Mutating an antibody Fv against a Bacillales adhesin

The target is an adhesin from Bacillales, or possibly one domain of it, with this sequence: MQITGQAKQQLEELFKQNHASGVRVAFAGMGCCSPKIGLSLDEPEEDDVIDVVNGIRVAIENRVVPQTVQVTLDYQTTPTESGFVLRGSSSCC

Its site is made of strands and loops, with a small contribution from helices. The binder is an antibody Fv, whose heavy-chain and light-chain variable domains start as follows: VH: QVQLVQSGAEVKKPGASVKVSCKAFGYTFTVYGMHWVRQAPGQGLEWVGWIRPYNGDTNYAQKFQGRVTMTRDTSISTAYMELSRLRSDDTAVYYCARGSLSGLRLDIWGQGTMVTVSS VL: DIQMTQSPSSVSASVGDRVTIACRASESVEKYLNWYQQRPGKAPQLLIYAASKLESGVPSRFSGSGSGTDFTLTINSLQPEDFATYYCQQLYGEQLTFGGGTKLEIK

Backbone model:
């Protein structure tokens, strides 16, 4: 899993607003073909895989580790939209 | 202070459309999902659907597929739900609710908007 | 869709009582079940997420348990403000669904 510089900057803003120290990546319900992954500011859980990615502490729920291998967390700004983007996650069948 | 403020009550005739707004305050609107949940008088909660404000992606409950449209305007931090071909059984309070960053909690709720459909 | 069944539909209890409310899913939702409280004339409020975790600011007299298909909300030592309707909700499937609600009334 990778985190872009723009995503890092926005995560640091969220950490200030929510008094958090890192991000957790976890199961976020079933998609039509595979599990979805979601972000939270929750503290790591006992069995999480802990990493530091671009200076950000990332806790990955063990069950979704395979879904995160090729994923990049980006923050995209366009003239009409801005927000976090998980690039390289599975699309629905 | 994080809050969601919805548009006022609506009275509509059968066959018309209604568009309810939900303005977000105190947080970054594009980071969190927005759900719509309705409650008919004296009845339980019913999920209508969800929009991702970042890109406008939606997922609608099957019951509403083809009659509901969810949109947003990120420049004013506002989500919208439009329900068309209204029937009397669409009379309900319509809530917006913020999905947590994980998507697994509806943690902040608007005050609700009463939509009354009567002839 | 995953059907959520709550029981009982209503319960009468006194201040200080312990009350349990059940929620059953038609198929496994693992731990992806939330509980909400709705006071009369108010919007719902999140109480419990992930079956057993208290939302920030929720009194410790509320607790949740269960996984898979069978879940319980417990309220220890009822207070006057706890007389409300309680809903479970699953967030495992793509189609989110609520239980029918349990109305908790003062005896």
């Amino acid at each position: 899993m990778q985190i872009t510089g723009q995503a890092k900057q926005q995560l640091e803003e969220l950490f200030k607003q929510n008094h958090a120290s890192g991000v957790r990546v976890a199961f976020a319900g079933m998609g039509c073909c595979s599990p979805k992954i979601g972000l939270s500011l929750d503290e790591p859980e006992e069995d999480d895989v802990i990493d530091v990615v671009n200076g950000i502490r990332v806790a990955i729920e063990n069950r979704v580790v395979p879904q995160t291998v090729q994923v990049t967390l980006d923050y995209q700004t366009t003239p009409t939209e801005s927000g976090f983007v998980l690039r390289g996650s599975s699309s629905c069948c | 202070q994080v809050q969601l403020v919805q548009s006022g009550a609506e009275v509509k005739k059968p066959g018309a459309s209604v568009k309810v707004s939900c303005k977000a305050f105190g947080y970054t609107f594009t980071v969190y999902g927005m759900h719509w949940v309705r409650q008919a008088p004296g009845q339980g909660l019913e999920w209508v659907g969800w929009i991702r404000p970042y890109n406008g992606d939606t997922n609608y409950a099957q019951k509403f597929q083809g009659r509901v449209t969810m949109t947003r305007d990120t420049s004013i931090s506002t989500a919208y739900m439009e329900l068309s071909r209204l029937r009397s059984d669409d009379t309900a309070v319509y809530y917006c609710a913020r999905g947590s960053l994980s998507g697994l909690r509806l943690d902040i709720w608007g005050q609700g908007t009463m939509v009354t459909v009567s002839s | 869709d995953i059907q959520m069944t709550q029981s009982p539909s209503s319960v009468s209890a006194s201040v200080g009582d312990r009350v349990t409310i059940a929620c059953r899913a038609s198929e496994s939702v693992e731990k992806y079940l939330n509980w909400y409280q709705q006071r009369p004339g108010k919007a719902p409020q999140l109480l419990i997420y992930a079956a057993s975790k208290l939302e920030s600011g929720v009194p410790s007299r509320f607790s949740g348990s269960g996984s898979g298909t069978d879940f319980t909300l417990t309220i220890n030592s009822l207070q006057p403000e706890d007389f409300a309707t309680y809903y479970c909700q699953q967030l495992y499937g793509e189609q989110l669904t609520f239980g029918g609600g349990t109305k908790l009334e003062i005896k």

Numbering runs sequentially along each chain and follows no antibody scheme. Every structure and binding outcome here is computed, and none is measured. Each mutant is built on the best design so far, the baseline, and compared with it.

Swapping in heavy-chain Thr30Arg with light-chain Tyr32Phe and Tyr92Thr is predicted to leave the Fv a weaker binder. Neither the starting design nor the mutant can be placed reliably on the target, so no contacts explain the result.

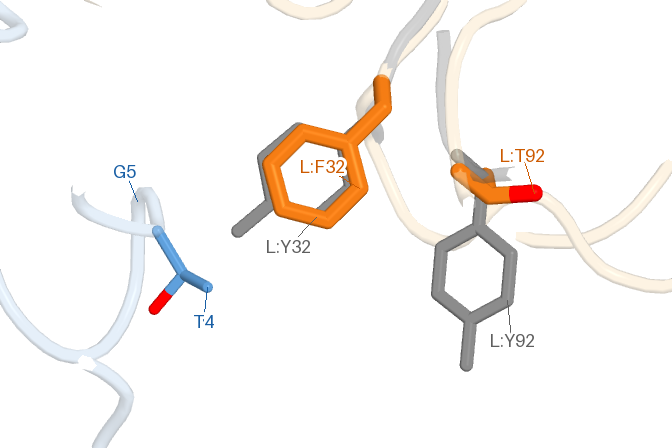
Light-chain Tyr92Thr and Tyr32Phe are overlaid on the mutant's pose near target Thr4 and Gly5, with old side chains gray, new ones orange and target residues blue. Throughout, dashed lines are the polar contacts of just the one model drawn; a bond that most other predictions lack is treated as absent in the text.

Next, heavy-chain Tyr54His and Leu104Val with light-chain Tyr92Thr are expected to weaken the complex. The binding geometry is again uncertain. Both mutants so far share Tyr92Thr, but neither isolates it, and the starting design remains the baseline.

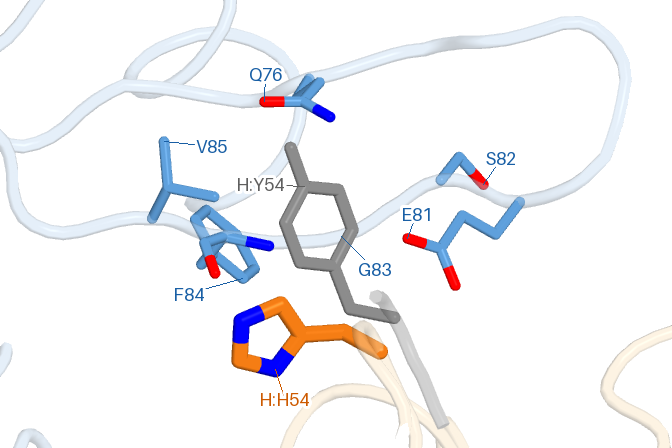
Heavy-chain Tyr54His is shown with target Gln76 and the stretch from Glu81 to Val85.

Heavy-chain Tyr32Asn, in CDR-H1, improves predicted binding. The Fv now has a credible placement, although Asn32 itself makes no consistent target contact. The benefit may be indirect, with the smaller side chain letting neighboring loops settle. This mutant becomes the baseline.

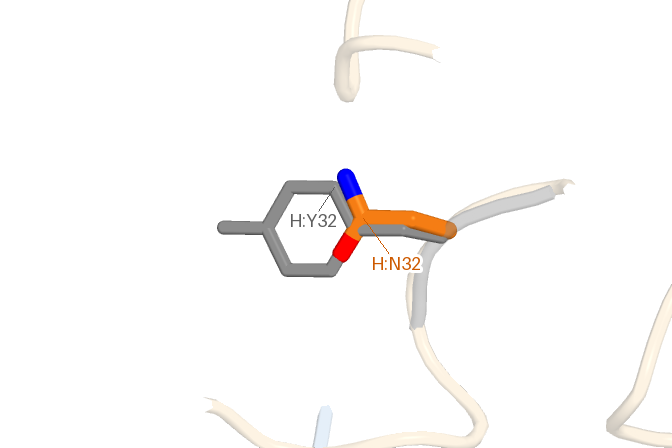
Heavy-chain Tyr32Asn is overlaid on the mutant's pose, with no target residue close enough to draw.

For heavy-chain Asn32Tyr and Gly33Phe with light-chain Gly93Ser, the prediction is strongly unfavorable. In the baseline, neither heavy-chain residue holds a target contact, and light-chain Gly93 only grazes target Met30, yet the mutant loses its defined placement. This fits a cost for restoring Tyr32, though the other mutations may contribute.

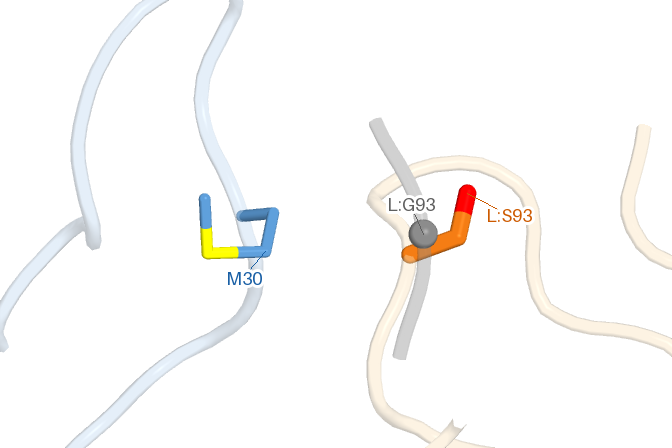
Light-chain Gly93Ser is shown beside target Met30.

With heavy-chain Ser102Asp, in CDR-H3, the binder is predicted to outperform the baseline. Serine and aspartate both make a backbone-to-backbone hydrogen bond with Leu39, in a target strand, so the contacts do not explain the gain. Asp102 is carried forward.

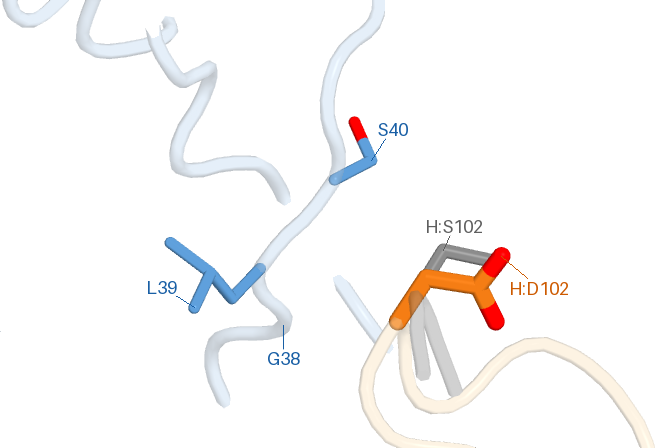
Heavy-chain Ser102Asp is shown with target Gly38, Leu39 and Ser40.

Introducing heavy-chain Val31Asn and Asp102Leu with light-chain Gly93Phe gives a weaker predicted binder. Leu102 keeps the backbone bond and adds packing against target Gly38, Leu39 and Leu86. Asn31 retains target Phe84 but loses Gly83, and Phe93 has no lasting contact. The Fv shifts, and heavy-chain Thr28 and Phe29 release target Ser82 and Glu81 while heavy-chain Thr30 and Tyr54 take up Ser82. No single mutation can be blamed, and none is kept.

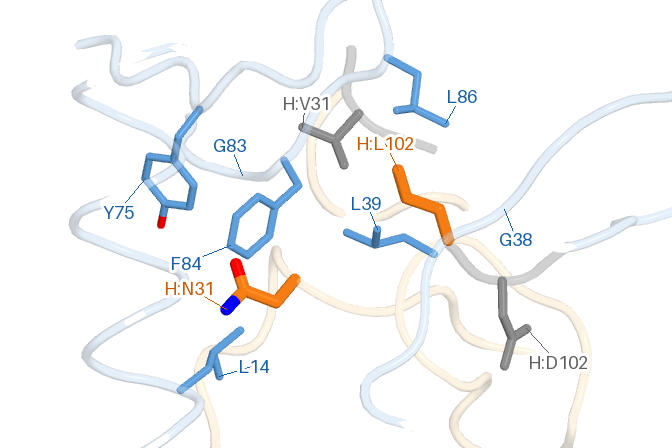
Heavy-chain Asp102Leu and Val31Asn are shown among target residues including Gly38, Leu39, Phe84 and Leu86.

Heavy-chain Tyr54Gly, in CDR-H2, is expected to leave the complex about as stable as before. The tyrosine lies against target Arg87 and hydrogen-bonds to it, whereas glycine has no regular partner. Those contacts may be worth little, or losing the bulk may offset them. The baseline keeps Tyr54.

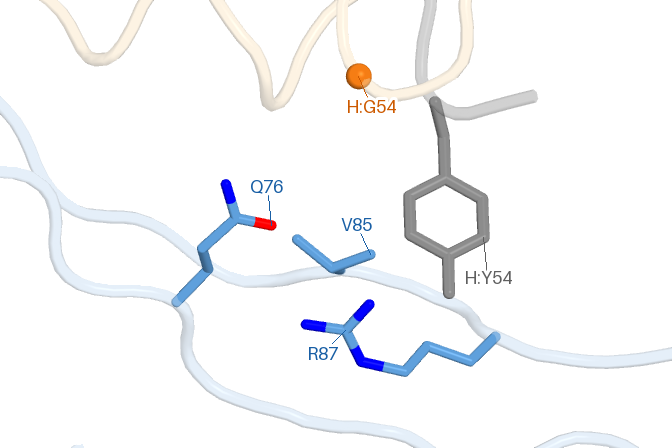
Heavy-chain Tyr54Gly is shown with target Gln76, Val85 and Arg87.

Heavy-chain Tyr54Gly combined with light-chain Tyr49His and Leu91Ser improves modelled binding. The Fv shifts, and Gly54 makes a backbone-to-backbone hydrogen bond with target Ser82, a close approach that having no side chain may allow. Heavy-chain Thr30, Val31 and Asn55 gain packing against target Ser82, Leu14 and Glu81 respectively, while heavy-chain Thr28 and Phe29 let go of Ser82 and Glu81. In the light chain, framework position 49 has no consistent contact before or after, and Ser91 brushes target Gly29 where leucine also reached Ala28. Since Tyr54Gly alone is neutral, one or both light-chain mutations probably matter. All three enter the baseline.

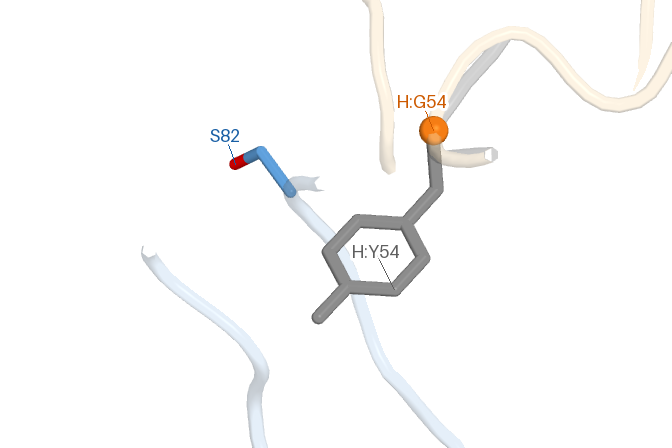
Heavy-chain Tyr54Gly is overlaid on the mutant's pose beside target Ser82.

For heavy-chain Thr28Met and Asn55Asp with light-chain Tyr92Leu, the computed effect is strongly unfavorable. Met28 gains packing around target Ser82, but Asp55 leaves target Glu81, plausibly through charge repulsion. Leu92, in CDR-L3, keeps target Phe27 and the backbone bond to Met30, but lacks the tyrosine's packing against that methionine. The heavy-chain Gly54 bond also disappears, as does a salt bridge from light-chain Lys53 to target Glu45. Any of the mutations could be responsible.

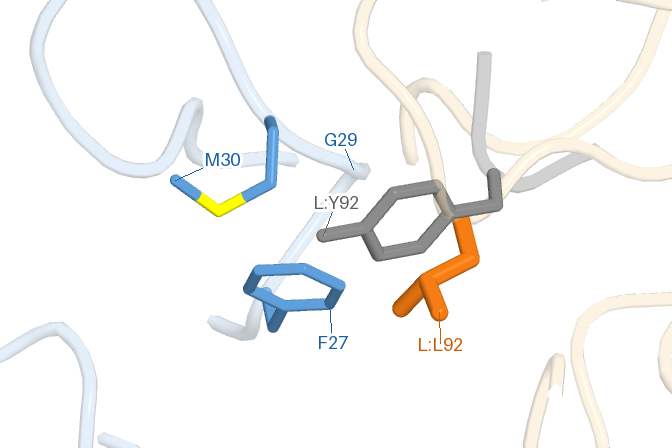
Light-chain Tyr92Leu is shown with target Phe27, Gly29 and Met30.

With heavy-chain Asp102Pro, the binder is predicted to fall far below the baseline. Proline removes a negative charge near target Asp42, but the backbone bond to target Leu39 is lost, leaving only glancing contacts here. The Fv moves and loses the heavy-chain Gly54 bond too. Proline has no amide hydrogen and restricts the backbone, either of which could spoil pairing with a strand.

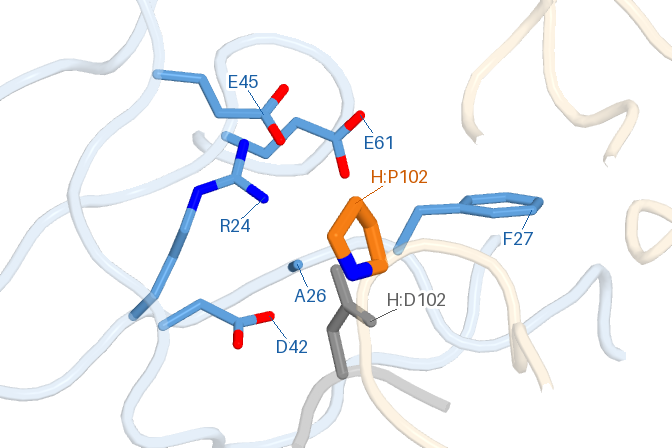
Heavy-chain Asp102Pro is overlaid on the mutant's pose near target Arg24, Ala26, Phe27, Asp42, Glu45 and Glu61.

Swapping in heavy-chain Gly54Tyr and Asp102Leu with light-chain Ser91Ala is predicted to make a much weaker binder. Tyr54 trades the backbone bond to target Ser82 for packing against Gly83 and Val85. Leu102 again keeps its backbone bond and adds nonpolar contacts, while Ala91 only skims the target. Despite gains elsewhere, heavy-chain Asn55 loses target Glu81 and the light-chain Lys53 salt bridge breaks. Position 54 is a plausible cause, though not isolated here.

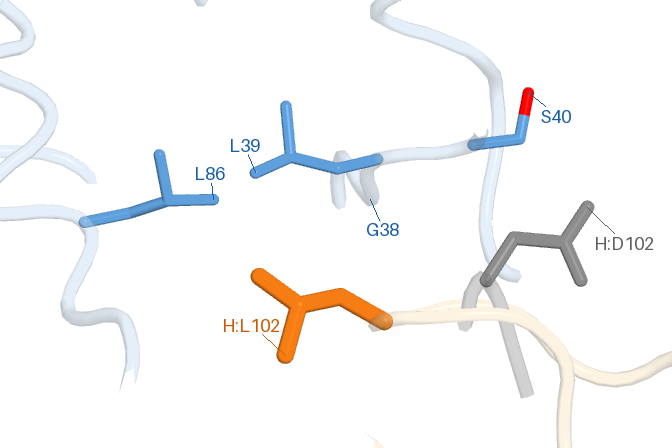
Heavy-chain Asp102Leu is shown with target Gly38, Leu39, Ser40 and Leu86.

On its own, heavy-chain Gly54His is expected to weaken the complex greatly. Histidine rests against target Ser82, Gly83 and Val85, but the backbone bond to Ser82 is gone, along with the contact between heavy-chain Asn55 and target Glu81. In this pose, side-chain packing seems a poor substitute for close backbone approach.

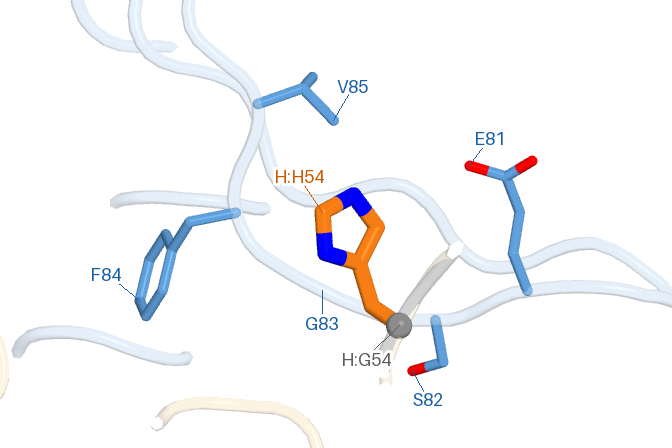
Heavy-chain Gly54His is shown along target Glu81 to Val85.

Heavy-chain Leu101Phe, in CDR-H3, sharply weakens predicted binding. Leucine sits against target Leu39, Ser40 and Leu41. Phenylalanine keeps these and also reaches Leu14 and Phe84, so lost contacts are not the explanation. The rigid ring may simply fit less well than a branched chain.

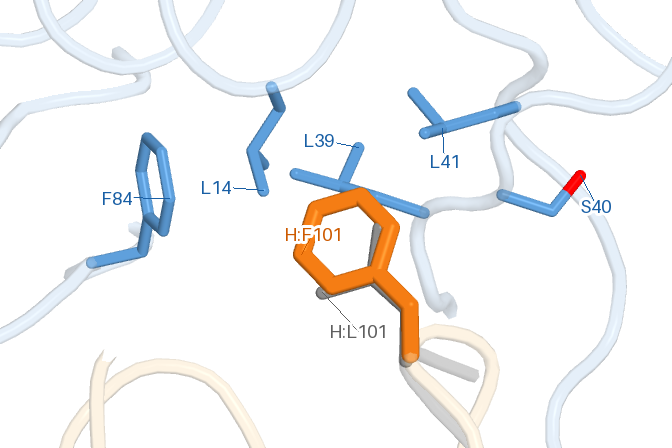
Heavy-chain Leu101Phe is shown with target Leu14, Leu39, Ser40, Leu41 and Phe84.

For heavy-chain Leu101Lys, the prediction is strongly unfavorable. The Fv no longer has a reliable placement. A likely reason is the cost of burying a charge where leucine meets target Leu39 and Leu41.

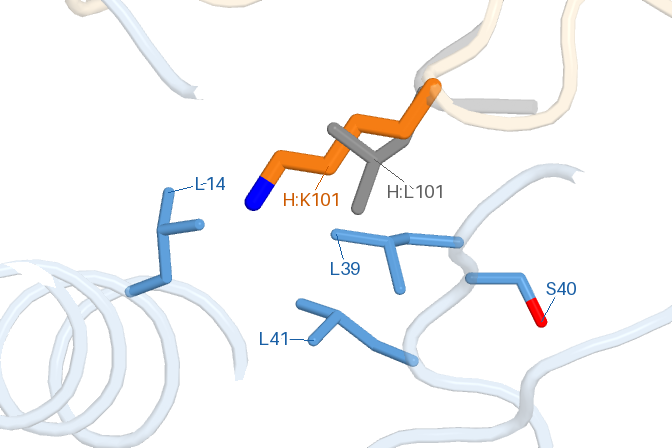
Heavy-chain Leu101Lys is overlaid on the baseline's pose near target Leu14, Leu39, Ser40 and Leu41.

With heavy-chain Leu104Trp, also in CDR-H3, the modelled binder underperforms the baseline by a wide margin. Leucine fits against target Ala28, whereas the mutant finds no dependable pose. There may be too little room over this strand for an indole ring.

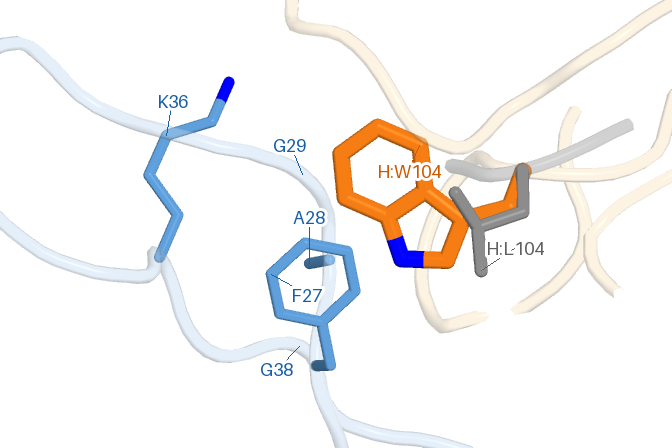
Heavy-chain Leu104Trp is shown with target Phe27, Ala28, Gly29, Lys36 and Gly38.

Introducing heavy-chain Gly54Met is predicted to leave a far weaker binder. Methionine reaches target Val85 but gives up the Ser82 backbone bond, and heavy-chain Val31, Asn55 and Leu101 lose target Leu14, Glu81 and Leu41 respectively. Even a flexible side chain appears to disturb the fit, and Gly54 stays.

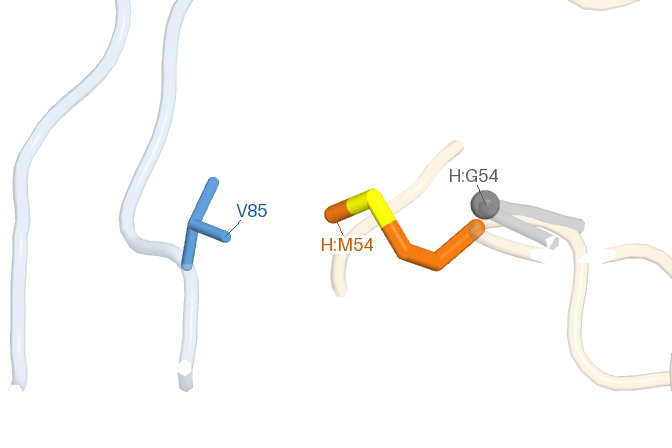
Heavy-chain Gly54Met is overlaid on the mutant's pose beside target Val85.

Taken alone, heavy-chain Val31Asn, in CDR-H1, is expected to strengthen the complex. Asparagine keeps valine's contact with target Phe84 and drops Leu14, while heavy-chain Asp102 gains packing against target Gly38. Better seating of CDR-H3 may explain the gain. This mutation appeared earlier in a losing combination on another baseline, which shows how little a group's result says about each member. Asn31 is carried forward.

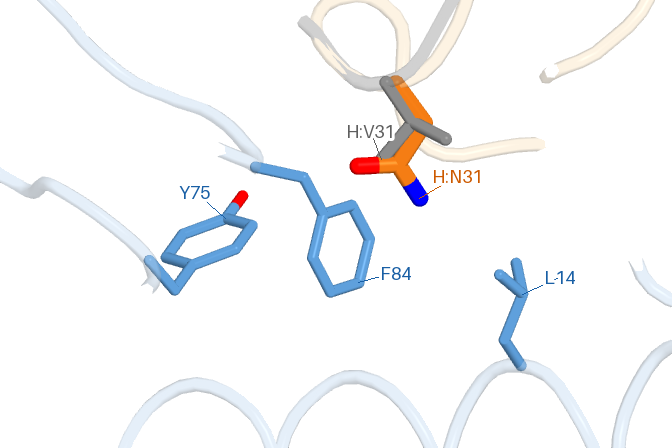
Heavy-chain Val31Asn is shown with target Leu14, Tyr75 and Phe84.

On this baseline, heavy-chain Leu101Phe weakens predicted binding. The ring keeps target Leu39 and Ser40 and adds Phe84, and light-chain Glu94 gains a backbone bond to target Met30. However, heavy-chain Asp102 loses target Gly38. Again the ring seems to suit this spot less well than leucine, despite touching more of it.

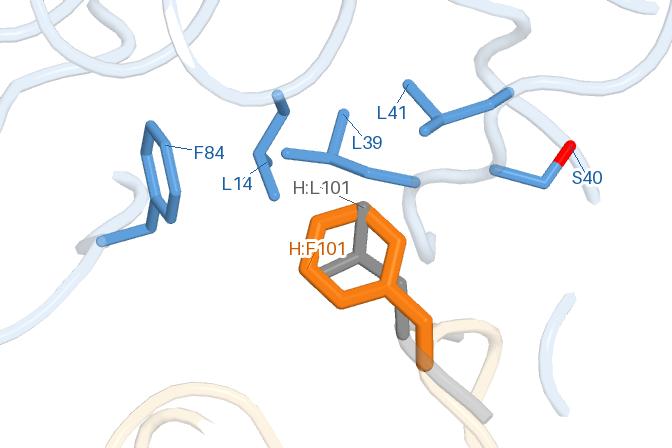
Heavy-chain Leu101Phe is shown amid target Leu14, Phe84 and Leu39 to Leu41.

The best design overall carries heavy-chain Val31Asn, Tyr32Asn, Tyr54Gly and Ser102Asp with light-chain Tyr49His and Leu91Ser. It is predicted to bind far better than the start, through a confidently modelled interface. Its sequence is: VH: QVQLVQSGAEVKKPGASVKVSCKAFGYTFTNNGMHWVRQAPGQGLEWVGWIRPGNGDTNYAQKFQGRVTMTRDTSISTAYMELSRLRSDDTAVYYCARGSLDGLRLDIWGQGTMVTVSS VL: DIQMTQSPSSVSASVGDRVTIACRASESVEKYLNWYQQRPGKAPQLLIHAASKLESGVPSRFSGSGSGTDFTLTINSLQPEDFATYYCQQSYGEQLTFGGGTKLEIK

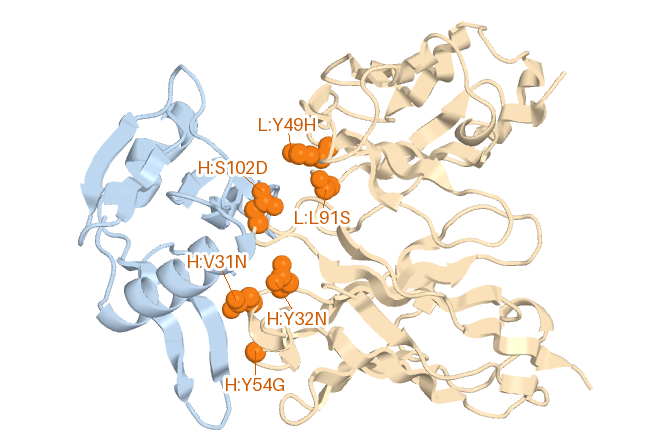
The final complex is shown with the target pale blue, the binder pale orange and side chains that differ from the start as orange spheres.

Against this target, the predictions favor close backbone pairing: heavy-chain Asp102 with target Leu39, heavy-chain Gly54 with target Ser82, and light-chain Tyr92 with target Met30. In the heavy chain, they prefer glycine at 54 in the final pose, aspartate at 102 despite nearby target Asp42, and asparagine at 31 and 32, probably for indirect reasons. Leucine is favored at 101, against target Leu39 and Ser40, and at 104, against target Ala28.

Other modelled contacts are never tested singly. Light-chain Tyr32 and Tyr92 lay aromatic side chains against target Phe27, light-chain Glu94 engages target Gly31 and Cys32, and heavy-chain Thr30 and Asn55 meet target Ser82 and Glu81. Salt bridges join heavy-chain Arg105 to target Asp42, light-chain Glu30 to target Arg63, and light-chain Lys53 to target Glu45.

In the heavy chain, the predictions disfavor proline at 102, lysine or phenylalanine at 101, tryptophan at 104, and a large side chain at 54 once its backbone bond has formed. At these positions they favor side chains that preserve the close fit over ones that merely touch more of the target.